Side-chain changes in an antibody Fv directed at a DUF2185 protein

The starting design was an antibody Fv modelled against a DUF2185 domain-containing protein from Bacillota. All structures and binding effects described here were computed, and none was measured.

Target: MFGKKKVFEDLPNTMVLTTKEVIANKRGILFVSHDADDGMWQFHCGTDVDMEDAMMVALEEIIDFDPAITAIADLPLGWVAWREDITSPWKREEAN

Starting design: VH: EVQLVQSGGGLVKPGGSLRLSCAASGIEIDLDLMSWVRQAPGKGLEWVSVIFLLGKTYYADSVKGRFTISRDNSKNTLYLQMNSLRAEDTAVYYCARFGYSSRSYGGLDYWGQGTLVTVSS VL: DIQMTQSPSSLSASVGDRVTITCRASQSIRKYLNWYQQKPGKAPKLLIYAASNLESGVPSRFSGSGSETEFTLTISSLHPDDFATYYCQQYYFGHPFTFGQGTKVEIK

Structure prediction before any mutation:
């Protein structure tokens, strides 16, 4: 796993979305989106994000929380990445 | 019903210290971003600092190394520790909550009443 | 850092006039741009978030438009209560909440 390190082009203090469920460490980050309409990054556990569960964090905070997301730092606008569990490889697909 | 009640301002000599407090009610400060914004007399708004949910803090260049933002979640209170104060730090200081409304969008939707800090010989 | 530049710095207008205030970002901020109103002696009040969305309780005569680097706040018909200073603010990059220098609206 030690090829070129991918980095997010976004600045480390970029505001990104996660969830209470991720932060409480109940489940890992299993779903990432790079949203076409507003450029937002979302990191959650694969369920629909409820606004009551949403949490705004700095990009570097969520990277420090789960460094495995750097593997999809090059995810294009309008794409999603997901994995079945924290030991599974990321899969990517264009969002509808 | 949301209130941010500020305290801790006043007159201080250059080189001195003050701690500003911002006690919140009607919201939980550990669920949103909290910020300090200041306004020198007759001037515009200048952000000072922000604390993110997981504890990362960011500061304006003009206050880095001298000011520290912090919070006590058990008291639902935001703080700004101001050290090595200078005349140019004279301003009204506001605490504010960044609330979001739709996915990633939001703004500073609740503000404290403002606390005057005067740094003068 | 992203510099936010407002124009004009001040303006005078009569009740009923259409008022337009411009905010320009030094680089693209997509739609991460808010507008605030501040009356003398008071804390700022959020008017518009995400460039064009009206905050709850804000009169419909206020509107916002723009994206990327150029944004506009419009008051379609100025009321006496709109005498205030208006600030744009970005929250996309760097130091969140970078503000424009403000636009003072004086009612003639």
């Amino acid at each position: 796993m030690f090829g070129k390190k991918k980095v997010f082009e976004d600045l480390p203090n970029t505001m990104v979305l996660t969830t209470k469920e991720v932060i409480a460490n109940k489940r890992g980050i299993l779903f990432v989106s790079h949203d076409a309409d507003d450029g937002m990054w979302q990191f959650h556990c694969g369920t629909d994000v409820d606004m009551e569960d949403a949490m705004m964090v700095a990009l570097e905070e969520i990277i420090d929380f789960d460094p495995a997301i750097t593997a999809i730092a090059d995810l294009p606008l309008g794409w999603v990445a997901w994995r079945e569990d924290i030991t599974s490889p990321w899969k990517r697909e264009e969002a509808n | 019903e949301v209130q941010l009640v500020q305290s801790g301002g006043g007159l201080v000599k250059p080189g001195g210290s003050l701690r500003l407090s911002c006690a919140a009610s009607g919201i939980e400060i550990d669920l949103d971003l909290m910020s300090w914004v200041r306004q020198a007399p007759g001037k515009g708004l200048e952000w000072v600092s922000v604390i993110f949910l997981l504890g990362k803090t960011y500061y304006a260049d003009s206050v880095k190394g001298r000011f520290t933002i912090s919070r006590d979640n058990s008291k639902n209170t935001l703080y700004l520790q101001m050290n090595s104060l200078r005349a140019e730090d004279t301003a009204v200081y506001y605490c504010a909550r960044f609330g979001y409304s739709s996915r990633s969008y939001g703004g500073l939707d609740y503000w404290g009443q403002g606390t005057l800090v005067t740094v003068s010989s | 850092d992203i510099q936010m530049t407002q124009s004009p710095s001040s303006l005078s207008a009569s009740v009923g006039d259409r008022v337009t205030i411009t905010c320009r970002a030094s680089q693209s901020i997509r739609k991460y741009l808010n507008w605030y109103q501040q009356k003398p002696g008071k804390a700022p009040k959020l008017l518009i978030y995400a460039a064009s969305n009206l905050e709850s309780g804000v009169p419909s005569r206020f509107s916002g438009s723009g994206s990327e680097t150029e944004f506009t706040l419009t008051i379609s018909s100025l009321h006496p209560d709109d005498f205030a200073t208006y600030y744009c603010q970005q929250y996309y990059f760097g130091h969140p909440f970078t503000f424009g220098q403000g636009t003072k609206v004086e009612i003639k």

Residues were numbered sequentially along each chain. Heavy-chain Leu33, Phe52, Leu53 and Phe98 covered a hydrophobic patch formed by target Met15 and the Met55 to Ala58 strand. The CDR-H2 backbone hydrogen-bonded to target Glu61, while CDR-H3 and CDR-L1 faced the target's acidic Asp35, Asp37 and Asp38.

Step 1. Heavy-chain L54K/Y58S altered CDR-H2, where Leu54 touched target Ile23, Val57 and Glu61, and Tyr58 lay against Asn13 and Ala58 and hydrogen-bonded to Glu60. In simulations, the variant was predicted to bind less favorably than the starting design. It could not be placed reliably, so lost packing was only a possible explanation.

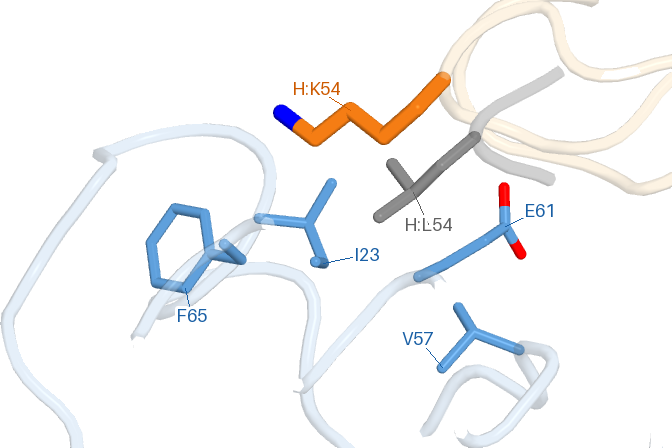
Heavy-chain L54K (old side chain gray, new orange) with target Ile23, Val57, Glu61 and Phe65 (blue). The close-ups each come from a single predicted structure, whose polar contacts are dashed; a bond that most other predictions lack is treated as absent in the text.

Step 2. Heavy-chain Y58F removed the hydroxyl bonded to target Glu60, and light-chain F93I replaced a CDR-L3 ring grazing target Leu11 and Thr14. The variant was expected to bind about as tightly as the starting design, which was retained. Phe58 rested against target Pro12, Asn13 and Ala58, suggesting that the hydroxyl was dispensable.

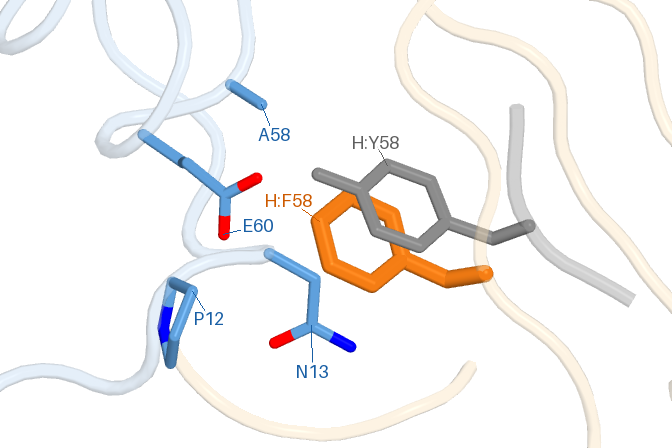
Heavy-chain Y58F with target Pro12, Asn13, Ala58 and Glu60.

Step 3. Heavy-chain F98W enlarged a CDR-H3 ring lying on target Met15, and light-chain F93G removed the peripheral Phe93 side chain. Predicted affinity rose, and both changes were carried forward. Trp98 still covered Met15, and light-chain Tyr32 gained a hydrogen bond to the target Met40 backbone, although heavy-chain Ser104 lost its contacts. A broader ring or a more flexible CDR-L3 may have helped, but neither was tested alone.

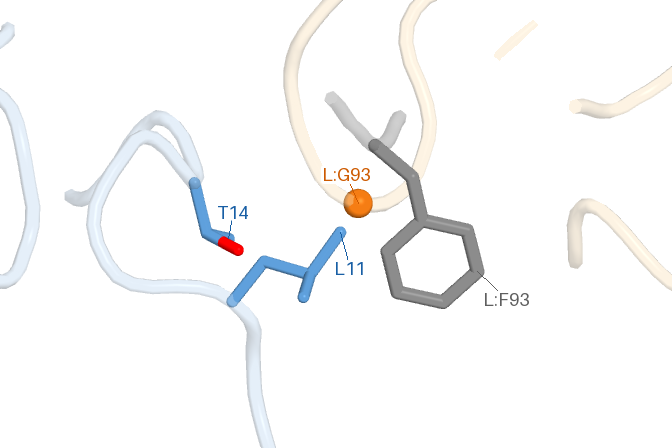
Light-chain F93G with target Leu11 and Thr14.

Step 4. Heavy-chain R103N/Y105F replaced Arg103, by now without a steady contact, and Tyr105, which lay against target Leu17, Met40 and Met56. The variant was computed to bind about as favorably as the best design so far and was not kept. Asn103 only brushed the target, while Phe105 occupied the same hydrophobic site and added Met15 and Val16. In this arrangement the hydroxyl seemed unnecessary.

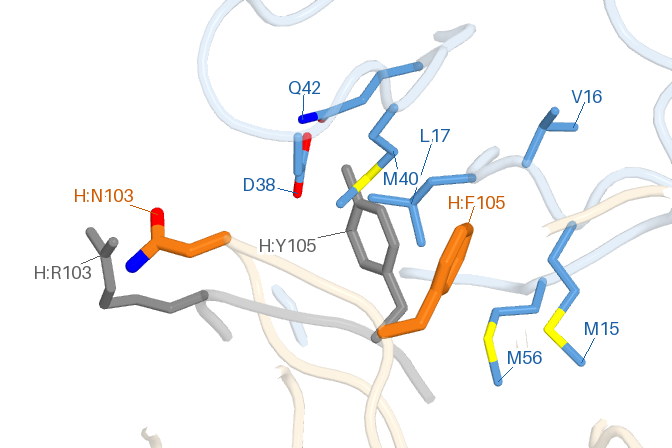
Heavy-chain R103N/Y105F with target Met15, Leu17, Asp38, Met40 and Met56.

Step 5. Heavy-chain Y100W/S102Y enlarged two CDR-H3 residues. Tyr100 touched target Ala54 and Met56 and hydrogen-bonded to the Ala54 backbone, while Ser102 grazed Met51. Binding was expected to be about as tight as before, and the pair was dropped. Trp100 met target Met51 and Met56 without the hydrogen bond, perhaps an even trade, and Tyr102 remained marginal.

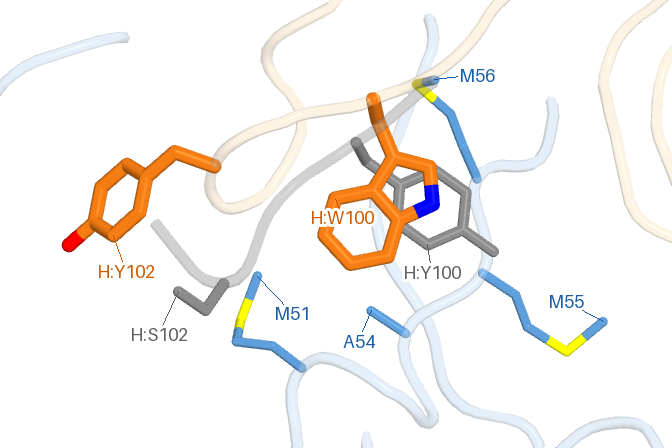
Heavy-chain Y100W/S102Y with target Met51, Ala54, Met55 and Met56.

Step 6. Heavy-chain G99L/Y100L replaced the same tyrosine and a glycine that skimmed target Met56. Predicted affinity hardly moved, and neither change was kept. Leu99 added little, while Leu100 lay along target Ala54, Met55 and Met56, suggesting that aliphatic packing could stand in for the ring.

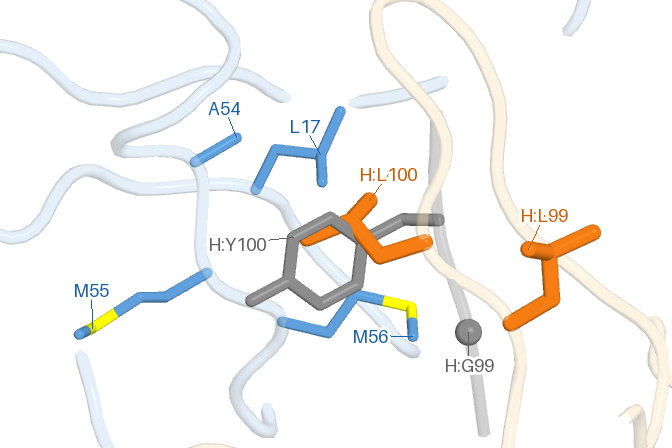
Heavy-chain G99L/Y100L with target Leu17, Ala54, Met55 and Met56.

Step 7. Heavy-chain L54D and light-chain G94D replaced a leucine against target Ile23 and Glu61 and a glycine near target Asn13 and Thr14. In simulations, the variant was predicted to bind far less favorably than the best design so far. No dependable structure emerged. A carboxylate beside Glu61 would plausibly be repelled, though either change could have contributed.

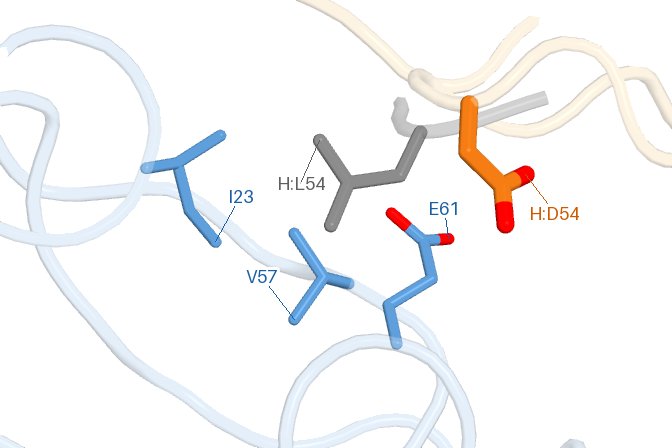
Heavy-chain L54D with target Ile23, Val57 and Glu61.

Step 8. Heavy-chain L31D changed a CDR-H1 residue that just reached target Met55. The variant was expected to bind about as tightly as the best design so far and was set aside. Asp31 made no lasting contact, so there had probably been little to lose.

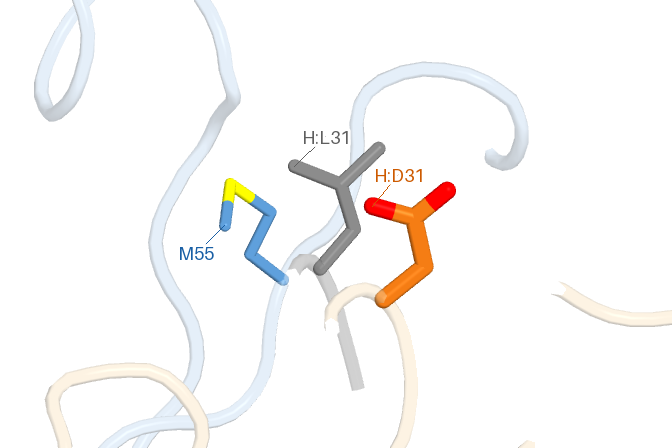
Heavy-chain L31D with target Met55.

Step 9. Heavy-chain K56R and light-chain Y91R replaced a lysine salt-bridged to target Glu60 and Asp64 and a tyrosine now only grazing target Met15. Computed affinity stayed about level, and the pair was not adopted. Arg56 preserved the salt bridges and Arg91 remained peripheral, suggesting that either cation suited heavy-chain position 56.

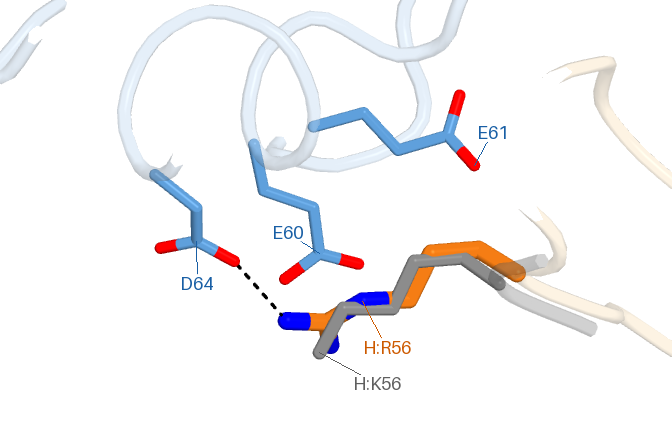
Heavy-chain K56R with target Glu60, Glu61 and Asp64.

Step 10. Light-chain F97Y added a hydroxyl to a CDR-L3 ring resting on target Met15. Modelled binding was about as favorable as before, and Phe97 stayed. Tyr97 kept the same contact, its hydroxyl apparently finding no partner on the target.

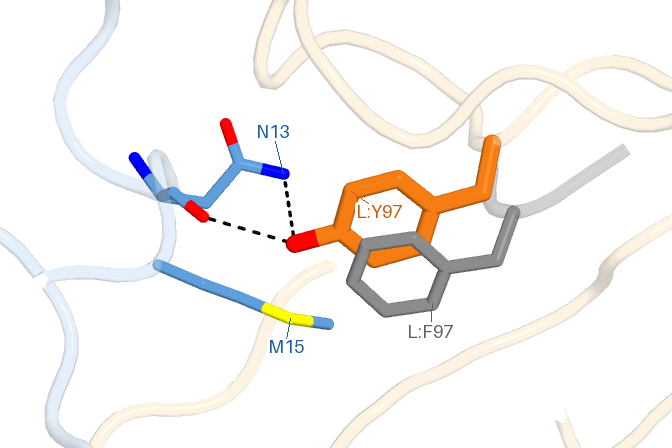
Light-chain F97Y with target Asn13 and Met15.

Step 11. Heavy-chain Y58V and light-chain G94S replaced the tyrosine contacting target Asn13, Ala58 and Glu60 and the glycine near Asn13 and Thr14. The variant was expected to bind more weakly than the best design so far. Ser94 touched target Leu11 and made a backbone hydrogen bond to Asn13, but Val58 scarcely reached the target. The missing ring was the likelier cause.

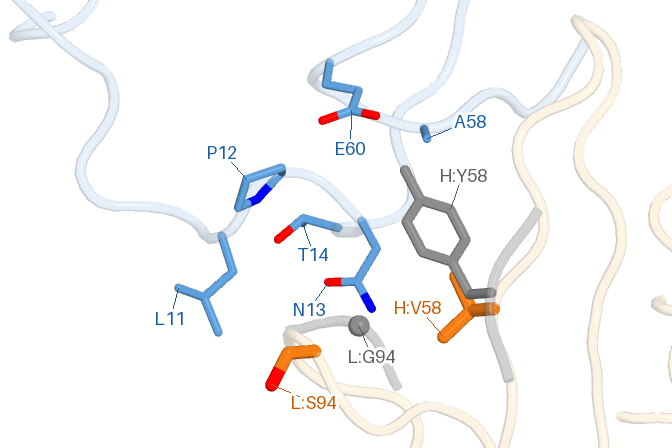
Heavy-chain Y58V and light-chain G94S with target Leu11, Asn13, Ala58 and Glu60.

Step 12. Heavy-chain L54I/Y58I introduced β-branching where Leu54 met target Ile23 and Glu61, and Tyr58 met Asn13, Ala58 and Glu60. Predicted affinity fell. Ile54 lost target Ile23, Ile58 retained only Asn13, and light-chain Tyr32 lost its hydrogen bonds to the target backbone. Shape, as well as hydrophobicity, seemed to matter in CDR-H2.

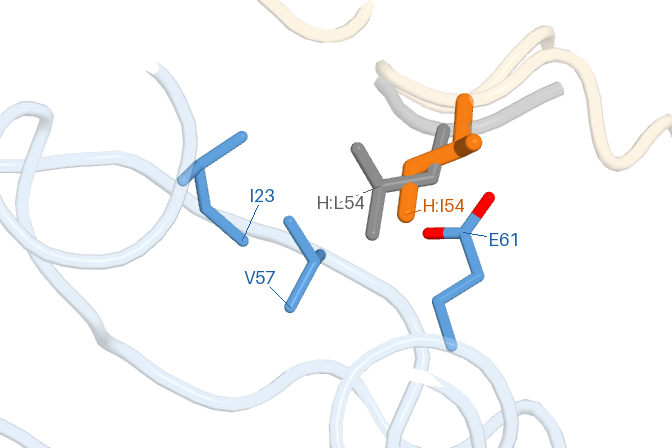
Heavy-chain L54I with target Ile23, Val57 and Glu61.

Step 13. Heavy-chain F52D/Y105S replaced Phe52, which touched target Met15, Val57, Ala58 and Glu61, and Tyr105, which touched Leu17, Met40 and Met56. The variant was computed to bind far less favorably than the best design so far. Its placement was uncertain, but small polar residues presumably covered this hydrophobic surface poorly.

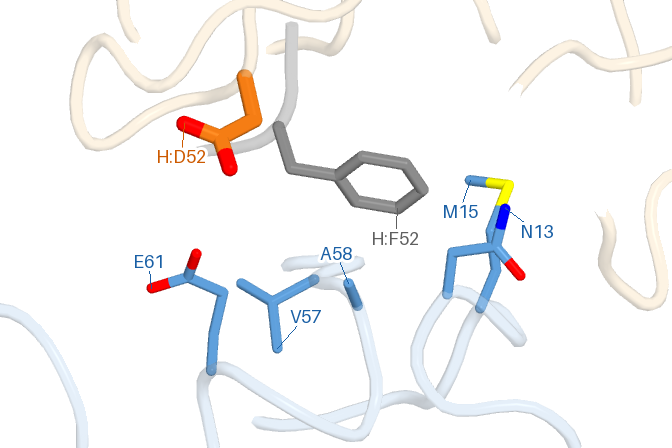
Heavy-chain F52D with target Met15, Val57, Ala58 and Glu61.

Step 14. Heavy-chain L53V/S104K shortened a leucine against target Met55 and Val57 and replaced a serine with no steady partner. The variant was expected to bind more tightly and became the best design so far. Val53 kept the Met55 contact, and Lys104 formed salt bridges with target Asp35, Asp37 and Asp38. Heavy-chain Tyr100 also gained a hydrogen bond to the target Met56 backbone. Charge pairing was a plausible explanation, although the changes were not separated.

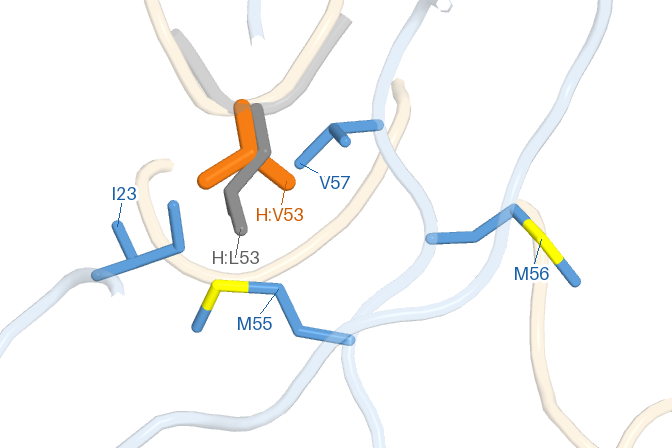
Heavy-chain L53V with target Ile23, Met55, Met56 and Val57.

Step 15. Light-chain Y32N replaced a CDR-L1 tyrosine that lay against target Asp38 and Met40 and hydrogen-bonded to the Asp38 backbone. Predicted affinity moved upward, and the change was kept. Asn32 preserved the hydrogen bond without the packing. Heavy-chain Phe52 and Val53 now reached target Met56, Val53 also bonding backbone to backbone, while heavy-chain Tyr105 left Asp38. The smaller residue may have let the heavy chain settle against the target strand.

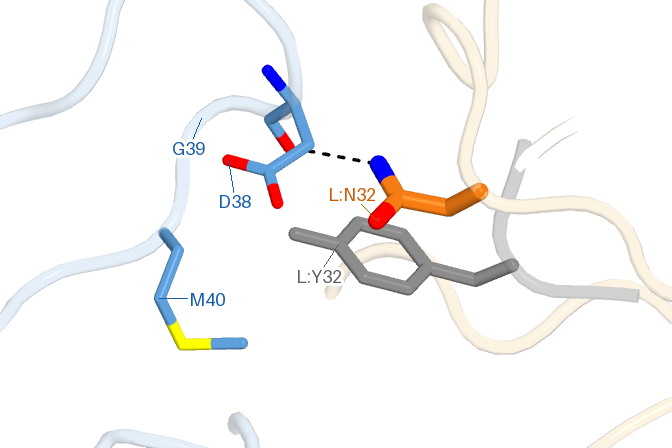
Light-chain Y32N with target Asp38, Gly39 and Met40.

Step 16. Heavy-chain Y105F removed a hydroxyl that by now hydrogen-bonded to target Asp37. In simulations, the variant was predicted to bind far less favorably than the best design so far. Phe105 lay instead against target Met15, Val16, Met40 and Met56, while Met56 lost its contact with heavy-chain Phe52 and its hydrogen bonds with Val53 and Tyr100. Unlike in step 4, the hydroxyl probably held the ring away from a site where it would disturb these contacts.

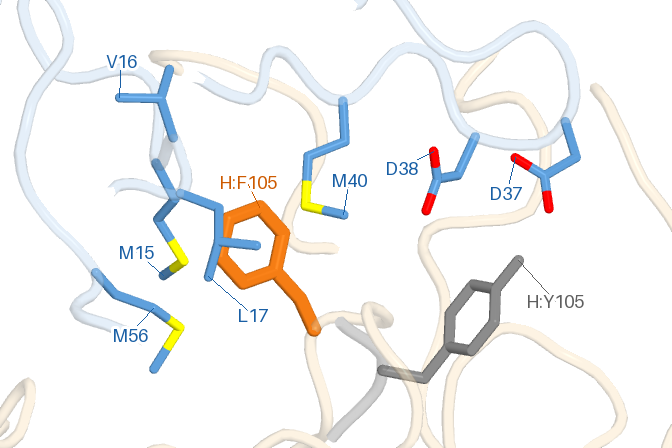
Heavy-chain Y105F with target Met15, Val16, Asp37, Met40 and Met56.

Step 17. Heavy-chain E28D/Y105F shortened a CDR-H1 glutamate with no steady target contact and again removed the hydroxyl bonded to target Asp37. Binding was expected to be weaker than for the best design so far. Asp28 found no partner, Phe105 again lay among the target's methionines, and the same Met56 interactions disappeared, pointing to Y105F. The contacts did not explain why the penalty was smaller.

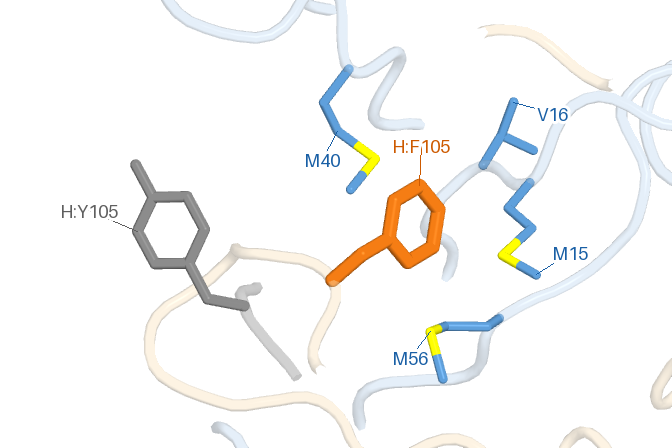
Heavy-chain Y105F, the old binder laid onto the new pose, with target Met15, Val16, Met40 and Met56.

The best design overall carried heavy-chain L53V/F98W/S104K and light-chain Y32N/F93G. It was predicted to bind far better than the starting design, and its interface was modelled with confidence.

Final design: VH: EVQLVQSGGGLVKPGGSLRLSCAASGIEIDLDLMSWVRQAPGKGLEWVSVIFVLGKTYYADSVKGRFTISRDNSKNTLYLQMNSLRAEDTAVYYCARWGYSSRKYGGLDYWGQGTLVTVSS VL: DIQMTQSPSSLSASVGDRVTITCRASQSIRKNLNWYQQKPGKAPKLLIYAASNLESGVPSRFSGSGSETEFTLTISSLHPDDFATYYCQQYYGGHPFTFGQGTKVEIK

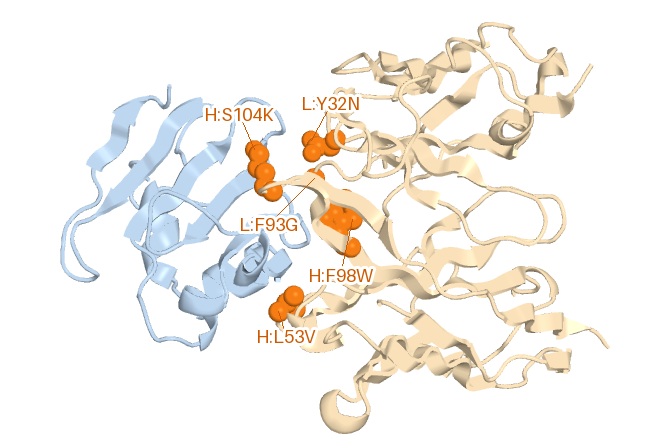
The final complex, with the target pale blue, the binder pale orange and side chains differing from the start as orange spheres.

The predictions favored a binder that covered target Met15 and the Met55 to Ala58 strand with hydrophobic side chains, here heavy-chain Leu33, Phe52, Val53, Trp98 and Tyr100 and light-chain Phe97, and hydrogen-bonded to the Met56 backbone. Near target Glu60 and Glu61, they favored a heavy chain with leucine at 54 and an aromatic ring at 58, and accepted lysine or arginine at 56. At the target's aspartate cluster, they favored positive charge at heavy-chain 104, the heavy-chain Tyr105 hydroxyl and a compact hydrogen-bonding residue at light-chain 32. Heavy-chain 31 and 100 appeared more permissive. The changes to avoid, judged mostly from paired variants, were charged replacements at heavy-chain 52 or 54, non-aromatic residues at 58, and removal of the Tyr105 hydroxyl once it had engaged target Asp37.